# Reading an Antibody Interface One Mutation at a Time

The target is an Asp23/Gls24 family envelope stress response protein from *Kineococcus*. The binder is an antibody Fv, a heavy-chain variable domain (VH) paired with a light-chain variable domain (VL). Every structure and every binding outcome below is computed; none has been measured at the bench. Residues are numbered sequentially along each chain, not by an antibody scheme.

Target sequence: MSSETRSPGEDVLDLATAALRAHTESGWVVVRAEVLERVRRAFRPADPVLGRHGAGEFLLNGNVLVTELRPAVDAVPAASALAISCATDDEHRLRTVVVDVAAGFGAHLPSVGRAVRVAVLERLREVLGAAAPDGGSVLVDVHVADVRA

Starting design: VH: DVQLQESGPSLVKPSQTLSLTCSVTGDSITSSFWSWIRKFPGNRLEYMGYVLFSGSTYYNPSLKSRISITRDTSKNQYYLDLNSVTTEDTATYYCANGGLRYWGQGTLVTVSA VL: DIVLTQSPATLSVTPGNSVSLSCRASQSVRKFLHWYQQKSHESPRLLIKAASTLVSGIPSRFSGSGSGTDFTLSINSVETEDFGMYFCQQYHSSLPTFGGGTKLEIK

Predicted structure:
Amino acid sequence: MSSETRSPGEDVLDLATAALRAHTESGWVVVRAEVLERVRRAFRPADPVLGRHGAGEFLLNGNVLVTELRPAVDAVPAASALAISCATDDEHRLRTVVVDVAAGFGAHLPSVGRAVRVAVLERLREVLGAAAPDGGSVLVDVHVADVRA
Amino acid sequence: DVQLQESGPSLVKPSQTLSLTCSVTGDSITSSFWSWIRKFPGNRLEYMGYVLFSGSTYYNPSLKSRISITRDTSKNQYYLDLNSVTTEDTATYYCANGGLRYWGQGTLVTVSA
Amino acid sequence: DIVLTQSPATLSVTPGNSVSLSCRASQSVRKFLHWYQQKSHESPRLLIKAASTLVSGIPSRFSGSGSGTDFTLSINSVETEDFGMYFCQQYHSSLPTFGGGTKLEIK
């Protein structure tokens, strides 16, 4: 155990691995909530995110990445982005994205969650190219929209 | 491979807008993001900002309200507008790809009355 | 902003001799540091990426070392074509910053 500190992305990966090993329905719910919260806390919007296209590697501001992803979420029927949080490793590679989504009244929540995950992953591939994370790295947390008068 | 070429006026009066064009060949500007950098007299380099293929931008906070970077994918060009210039904006302006691997030749812009 | 301080400002050398150029960062940039050469009336040319990786097409007399806050560009047996300005550039933060440069000139 050296003086090295672990990156937020490495901490999240360890937690996700533990979640897979403890996959009872009850245990998964608790560990998943903890993963979501850790990514939200770890996200530093000004930190760079690695992209890789044929012309080479580049670093993208985390806020710019969120700005690229938000329209993809909002384009999903009955979905509206509340927050997008990212965790990266020591090489600036994107490891986890947490998407907080408001679902419209009467929406089928599992379908909204799946569509948002697909849309975000497709946009990540467009923006980050070969450095885009695998599909399991996109976690969608769906919230029922609160009706206010 | 990728080639970039700056074009625009070499002389701009104070308070005007400095406008430059970068023409990109050898790659489509829809494949990455594209930067502007300037070099002041005395050899100080300053990163100005970038534009993505989508039109999203990032600007150096020191330039925030004065700078605009845009693109035209049909012409394979992107642009720099710097508003309200002063003589302190006199510099050689470079366009470059996002990774700063490929640079244009640079264009000197002098701001003087 | 991460400040990069290059030293010396000017380095005079006789061709054939070896030199080292220093770049010091105000905070750790880990390995995320590039070195550029810029000759008179030319654009910057990337020499070394990620502190120590020689770019394809760059002569092997160039090498880079360091991590964290202290970085060195070395030129073994300087040739006349090597004279010009050398800049370091960090990409650890989302705002790239450059060092003030070292001018390499003939002695």

In the modelled complex, VH covers the middle of the site. Tyr50 and Leu52 of VH pack on target Leu60 and Val64, and Leu52 also reaches target Glu68. VH Phe33 packs on target Phe58, VH Phe53 on target Glu126 and Val127, and VH Tyr58 on target Asn61. Ser54 and Ser56 of VH hydrogen-bond to target Glu68. VL holds the edge: its Arg30 and Lys31 form salt bridges with target Asp90 and Glu91, its Phe32 packs on target Glu91 and His92, its Tyr91 packs on target Leu59, and its Ser94 lies against target Asn61.

This design is the first template. Each variant is built on the template of the moment and replaces it only if it ranks higher.

## 1. VH: phenylalanine in place of Leu52

Leu52 sits in CDR-H2, where it packs on target Leu60, Val64 and Glu68. The mutation exchanges a branched aliphatic side chain for a larger aromatic one.

Predicted binding is far weaker, and the template stands. The model no longer settles on a placement for the binder, so no new contacts can be read. The likely reason is size: the ring may not fit the space leucine fills in this template.

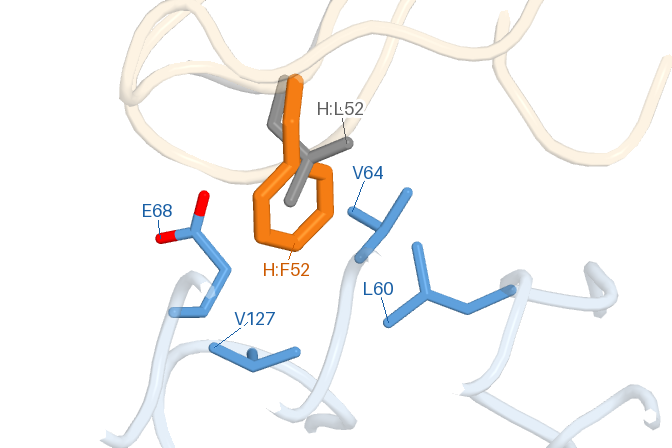
VH phenylalanine in place of Leu52, near target Leu60, Val64, Glu68 and Val127, with the old side chain in gray, the new one in orange and the target's residues in blue. Dashes in these pictures mark polar contacts in a single prediction; the discussion ignores those that don't recur across predictions.

## 2. VH: leucine in place of Thr57; VL: glycine in place of Phe32

VH Thr57, in CDR-H2, only grazes target Val64. VL Phe32, in CDR-L1, packs on target Glu91 and His92. One mutation adds a greasy side chain; the other removes an aromatic one entirely.

The variant ranks far lower, leaving the template as it was. Its docking is too uncertain to give contacts. Glycine has no side chain to cover Glu91 and His92, which probably matters, though the pair cannot be separated.

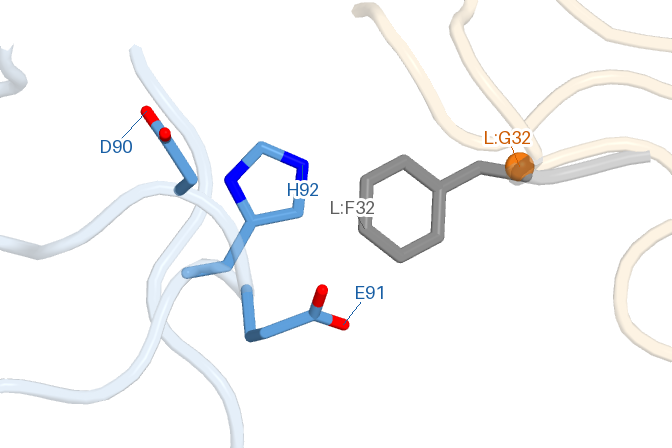
VL glycine in place of Phe32, laid onto the earlier design's pose, with target Asp90, Glu91 and His92.

## 3. VH: lysine in place of Ser54; VL: aspartate in place of Ser94

VH Ser54 hydrogen-bonds to target Glu68. In CDR-L3, the side chain of VL Ser94 hydrogen-bonds to the backbone of target Ala46 and packs on target Asn61. Both mutations put a charge where there was a small neutral hydroxyl.

This pair comes out far behind in the prediction, and neither mutation is kept. No reliable arrangement emerges. Lysine should suit Glu68 by charge, so charge at that position alone does not explain the result; which mutation does the harm is unknown.

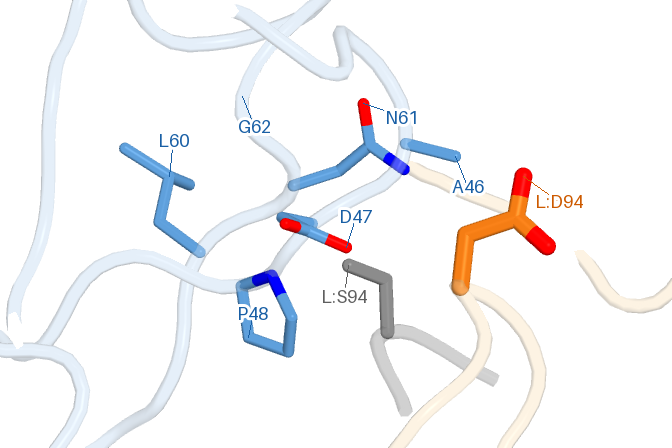
VL aspartate in place of Ser94, with target Ala46, Asp47, Pro48, Leu60, Asn61 and Gly62.

## 4. VH: isoleucine in place of Leu52; VL: valine in place of Tyr91

VH Leu52 has the same role as before, packing on target Leu60, Val64 and Glu68. VL Tyr91, in CDR-L3, packs on target Leu59. Isoleucine keeps leucine's size but changes its branching, while valine is much smaller than tyrosine.

The double mutation is predicted to weaken binding by a large margin, so the template is unchanged. The interface cannot be placed with any assurance. Valine offers less surface to Leu59, a plausible part of the loss, but the isoleucine may contribute too.

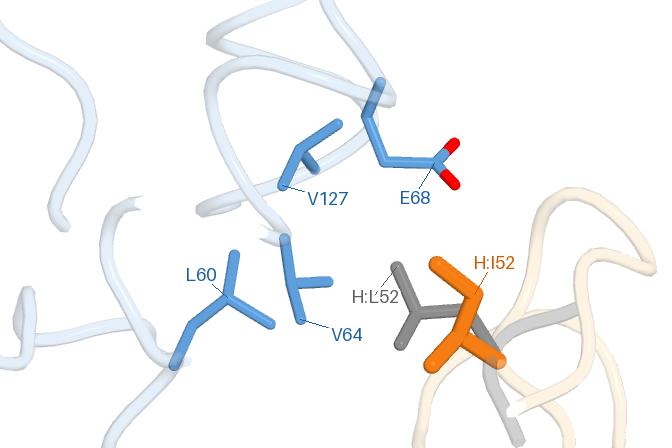
VH isoleucine in place of Leu52, with target Leu60, Val64, Glu68 and Val127.

## 5. VL: glutamine in place of Arg30 and phenylalanine in place of His92

VL Arg30, in CDR-L1, makes a salt bridge with target Asp90, and its side chain also hydrogen-bonds to that residue's backbone. VL His92, in CDR-L3, lightly touches target Pro48 and His92.

The variant ranks far worse, and the template carries on without either mutation. Its contacts cannot be assigned. Glutamine is polar but uncharged, so it cannot replace the salt bridge to Asp90; that is the likelier cause, not a proven one.

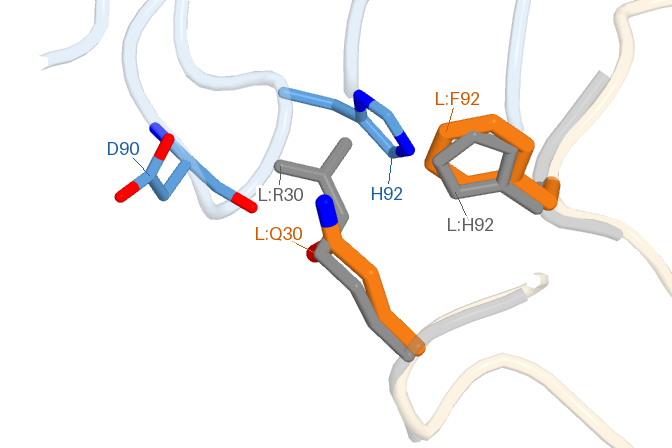
VL glutamine in place of Arg30 and phenylalanine in place of His92, laid onto the earlier design's pose, with target Asp90 and His92.

## 6. VH: histidine in place of Tyr102; VL: isoleucine in place of Ser94

VH Tyr102, in CDR-H3, has only a marginal contact with target Ala55. VL Ser94 holds the backbone of target Ala46 and packs on target Asn61, as before.

Predicted binding is essentially level, so the template is retained. Here the binder does find a placement, but a shifted one. Ile94 packs on target Asn63 and Val64, and His102 has no lasting contact. VH Tyr50 loses its hydrogen bond to the backbone of Asn61 and its packing on Val64, while VH Ser32 gains packing on Phe58. Gains and losses may roughly cancel.

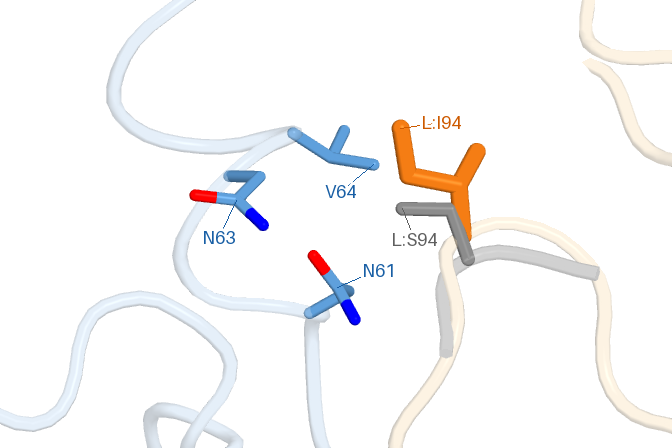
VL isoleucine in place of Ser94, with the old binder laid onto the new pose, beside target Asn61, Asn63 and Val64.

## 7. VL: histidine in place of Ser94

This single mutation tests the same VL position, where serine's side chain bonds to the backbone of target Ala46 and packs on target Asn61. Histidine is still polar, but considerably larger.

On its own, it drops the design far down the predicted ranking, and serine stays in the template. No dependable contacts result. Because histidine can also hydrogen-bond, its bulk is the more likely problem; isoleucine, also larger than serine, held level only in a shifted pose.

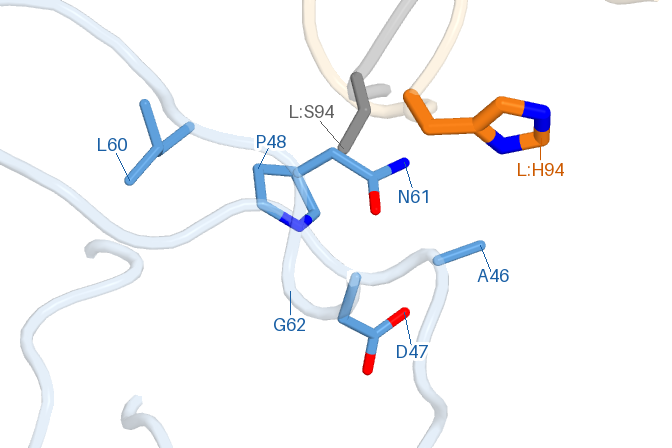
VL histidine in place of Ser94, with target Ala46, Asp47, Pro48, Leu60, Asn61 and Gly62.

## 8. VL: asparagine in place of Lys31

VL Lys31, in CDR-L1, forms a salt bridge with target Glu91. Asparagine is shorter and neutral.

The variant ranks lower, and Lys31 remains in the template. The predicted pose is too unsure to show what asparagine touches. Since this is the only mutation, the loss of a positive charge facing Glu91 is a reasonable inference.

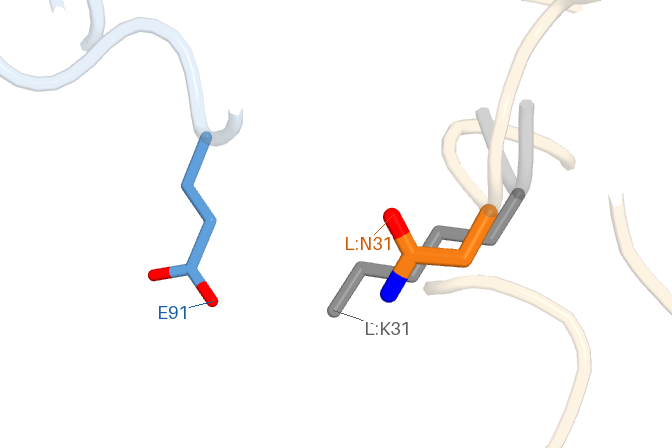
VL asparagine in place of Lys31, with target Glu91.

## 9. VH: leucine in place of Tyr50; VL: tryptophan in place of Ser94

VH Tyr50, in CDR-H2, packs on target Leu60 and Val64, and its side chain hydrogen-bonds to the backbone of target Asn61. VL Ser94 keeps its contacts with Ala46 and Asn61.

Predicted binding is far weaker, so both original residues stay. The model gives no trustworthy interface. Leucine can pack but cannot hydrogen-bond through its side chain, and tryptophan is much bulkier than serine; either change could be responsible.

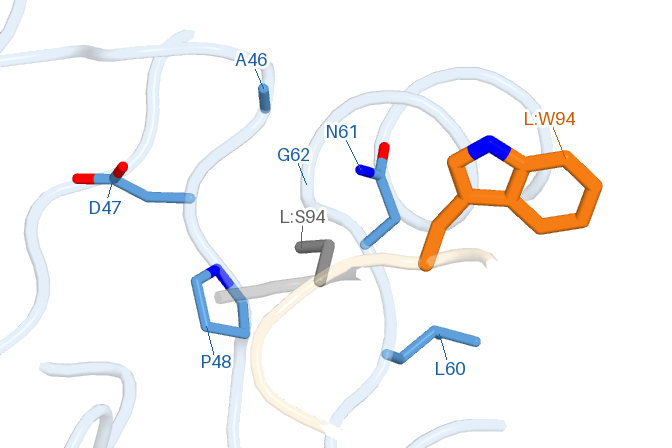
VL tryptophan in place of Ser94, with target Ala46, Asp47, Pro48, Leu60, Asn61 and Gly62.

## 10. VH: threonine in place of Phe33 and alanine in place of Ser56

VH Phe33, in CDR-H1, packs on target Phe58. VH Ser56, in CDR-H2, hydrogen-bonds to target Glu68. Both mutations trim side chains.

The pair is predicted to strengthen binding, and both mutations enter the template. Thr33 still packs on Phe58, while Ala56 only skims Val64 and Glu68. Elsewhere, VH Tyr50 gains a hydrogen bond to Asn61, VH Gly99 pairs backbone to backbone with Glu57, and VL Phe32 adds packing on Asp90. VH Tyr50 and Leu52 lose Val64, and VH Ser31 loses its backbone bond to His53. The smaller side chains may let the binder settle differently, but the credit is shared.

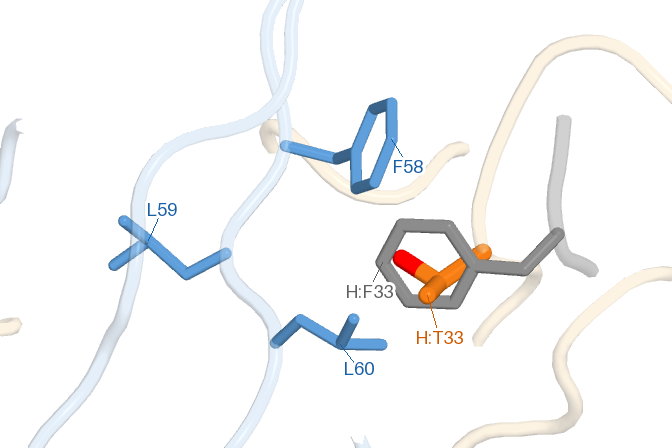
VH threonine in place of Phe33, with target Phe58, Leu59 and Leu60.

## 11. VH: phenylalanine in place of Leu52; VL: lysine in place of His92

In the new template, VH Leu52 packs on target Leu60 and Glu68 but no longer on Val64. VL His92 still lightly touches target Pro48 and His92.

This variant comes out ahead in the prediction and becomes the template with both mutations. Phe52 packs on target Phe58, Leu60, Glu68 and Val127, while Lys92 keeps the same light contacts as histidine. Thr33 gives up its packing on Phe58. The broader aromatic contact probably helps, though lysine's share is unknown. The same phenylalanine ranked far lower in the starting design, so its value seems to depend on its surroundings.

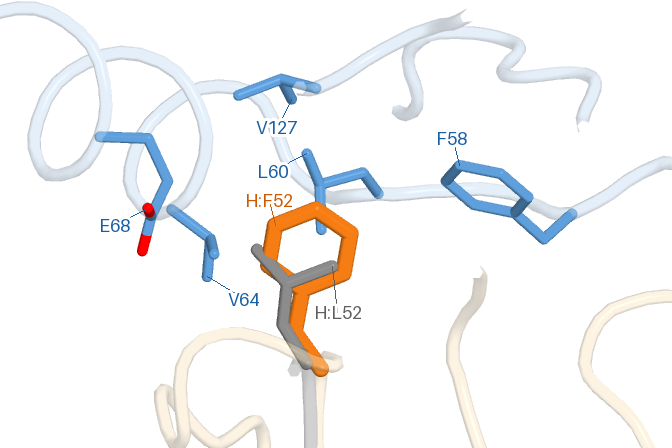
VH phenylalanine in place of Leu52, with target Phe58, Leu60, Val64, Glu68 and Val127.

## 12. VH: alanine in place of Ser54 and proline in place of Gly98

VH Ser54 hydrogen-bonds to target Glu68. VH Gly98, in CDR-H3, brushes target Glu57, Phe58 and Leu59.

The variant ranks worse, and the template is kept. Ala54 only grazes Glu68 and Arg123, and Pro98 lightly meets Glu57 and Phe58. Thr33 regains its packing on Phe58, evidently without making up the difference. Alanine has no hydroxyl to bond with Glu68, a likely cost, but the stiffer proline may also matter.

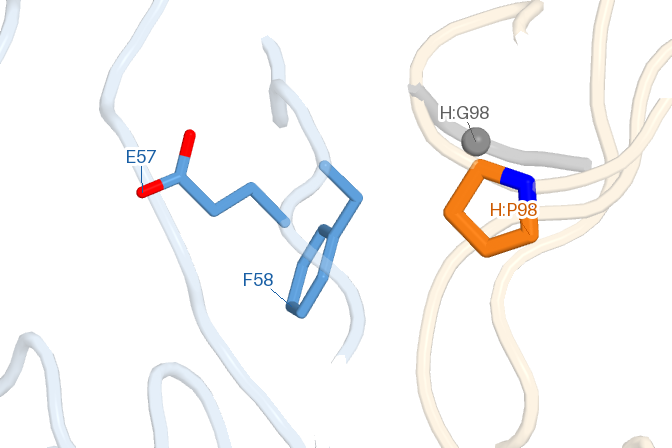
VH proline in place of Gly98, with target Glu57 and Phe58.

## 13. VH: lysine in place of Tyr50; VL: isoleucine in place of Ser93

VH Tyr50 now packs on target Leu60 and hydrogen-bonds to both the backbone and the side chain of target Asn61. VL Ser93, in CDR-L3, slightly touches target Pro48.

Predicted binding is much weaker, and the template does not change. The binder's position cannot be resolved. Lysine can hydrogen-bond, but it puts a charge in place of the ring that packs on Leu60, a probable weakness that the paired mutation keeps from being certain.

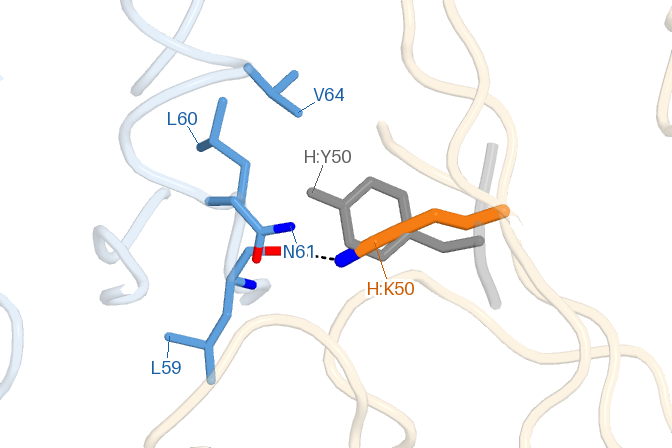
VH lysine in place of Tyr50, with target Leu59, Leu60, Asn61 and Val64.

## 14. VL: proline in place of Lys49

VL Lys49 is a framework residue with no lasting contact with the target. Any effect of changing it would therefore probably be indirect.

The single mutation ranks far lower, so Lys49 stays. No well-defined interface is predicted. Proline restricts the backbone, and may disturb the framework that supports the VL loops; the contacts themselves offer no explanation.

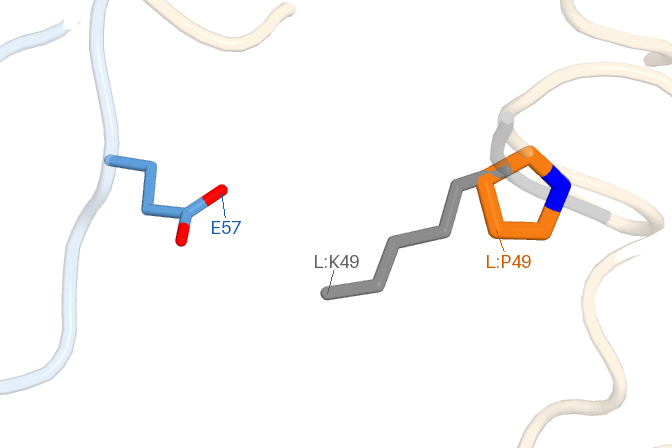
VL proline in place of Lys49, with target Glu57.

## 15. VH: arginine in place of Tyr58; VL: histidine in place of Tyr91

VH Tyr58, in CDR-H2, packs on target Asn61. VL Tyr91 packs on target Leu59 and His92, and its backbone hydrogen-bonds to His92.

The variant falls far behind in the prediction, and both tyrosines remain. Yet much of the local picture survives: Arg58 still packs on Asn61, and His91 keeps Leu59 and the backbone bond to His92, losing only its packing on His92. That loss seems too small to account for so large a drop, so the cause stays open.

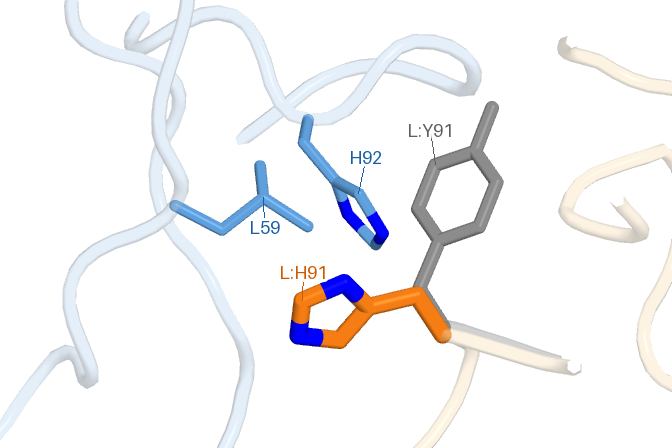
VL histidine in place of Tyr91, with target Leu59 and His92.

## 16. VL: valine in place of Pro96

VL Pro96 lies in CDR-L3 but makes no lasting contact with the target. Valine is similar in size and frees the backbone from proline's ring.

Predicted binding is stronger, and valine joins the template. Val96 does not touch the target either. VH Thr33 regains packing on Phe58, while VH Tyr50 loses its bond to the side chain of Asn61. These mixed changes do not explain the gain; an indirect effect on the loop is possible.

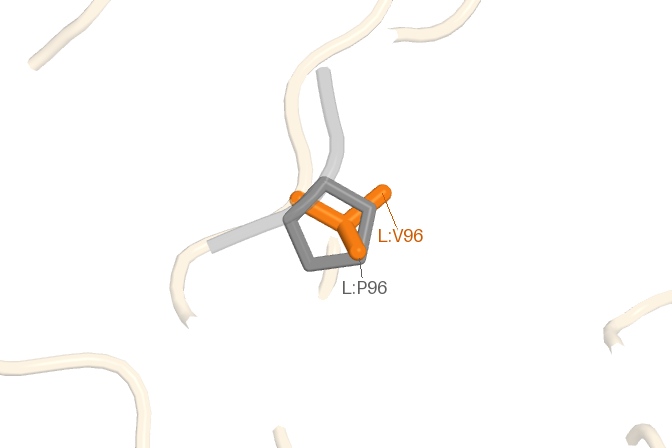
VL valine in place of Pro96, with no target residue close enough to be drawn.

## 17. VH: threonine in place of Ser54

VH Ser54 hydrogen-bonds to target Glu68. Threonine keeps the hydroxyl and adds a methyl group.

The variant ranks higher, and threonine is carried into the template. Thr54 retains the hydrogen bond and also packs on Glu68. The extra methyl group is the likely source of the added contact, and perhaps of the gain.

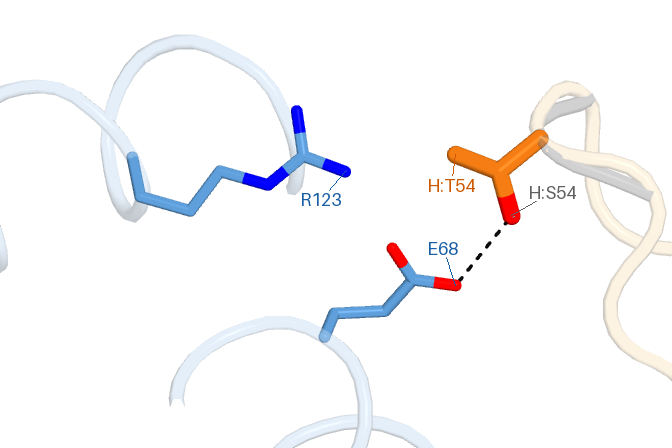
VH threonine in place of Ser54, with target Glu68 and Arg123.

## The best design

The last variant is the overall best, and its predicted binding is far stronger than that of the starting design. In VH it carries Thr33, Phe52, Thr54 and Ala56; in VL, Lys92 and Val96.

Final design: VH: DVQLQESGPSLVKPSQTLSLTCSVTGDSITSSTWSWIRKFPGNRLEYMGYVFFTGATYYNPSLKSRISITRDTSKNQYYLDLNSVTTEDTATYYCANGGLRYWGQGTLVTVSA VL: DIVLTQSPATLSVTPGNSVSLSCRASQSVRKFLHWYQQKSHESPRLLIKAASTLVSGIPSRFSGSGSGTDFTLSINSVETEDFGMYFCQQYKSSLVTFGGGTKLEIK

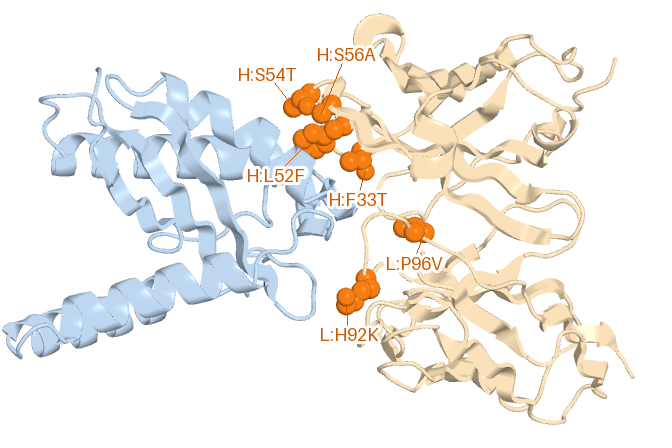
The whole final complex, with the target in pale blue, the binder in pale orange and the side chains that differ from the start as orange spheres.

## What this target wants from a binder

The predictions favor a VH centered on target Phe58, Leu60 and Glu68. Position 52 wants a broad hydrophobic side chain: phenylalanine serves well in the later template, though not in the starting one. Position 54 wants a small hydroxyl, with threonine ahead of serine; alanine and lysine rank lower, each alongside another mutation. Tyrosine is favored at position 50, where it combines packing on Leu60 with a bond to the backbone of Asn61. Positions 33 and 56 accept smaller residues, at least together.

In VL, Ser94 is best left small and polar: histidine alone is costly, and isoleucine only holds level. Positive charge suits the acidic edge. Arg30 pairs with Asp90 in the final model, and neutralizing Lys31 ranked lower, although its bond to Glu91 is absent from the final contacts. Phe32 and Tyr91 supply aromatic surface near His92, and their replacements ranked far lower, always in pairs.

The predictions advise against bulk at VL position 94 and proline at VL position 49. They also suggest retesting a rejected mutation once its surroundings change, and remembering that residues away from the target, such as VL Val96, can still matter.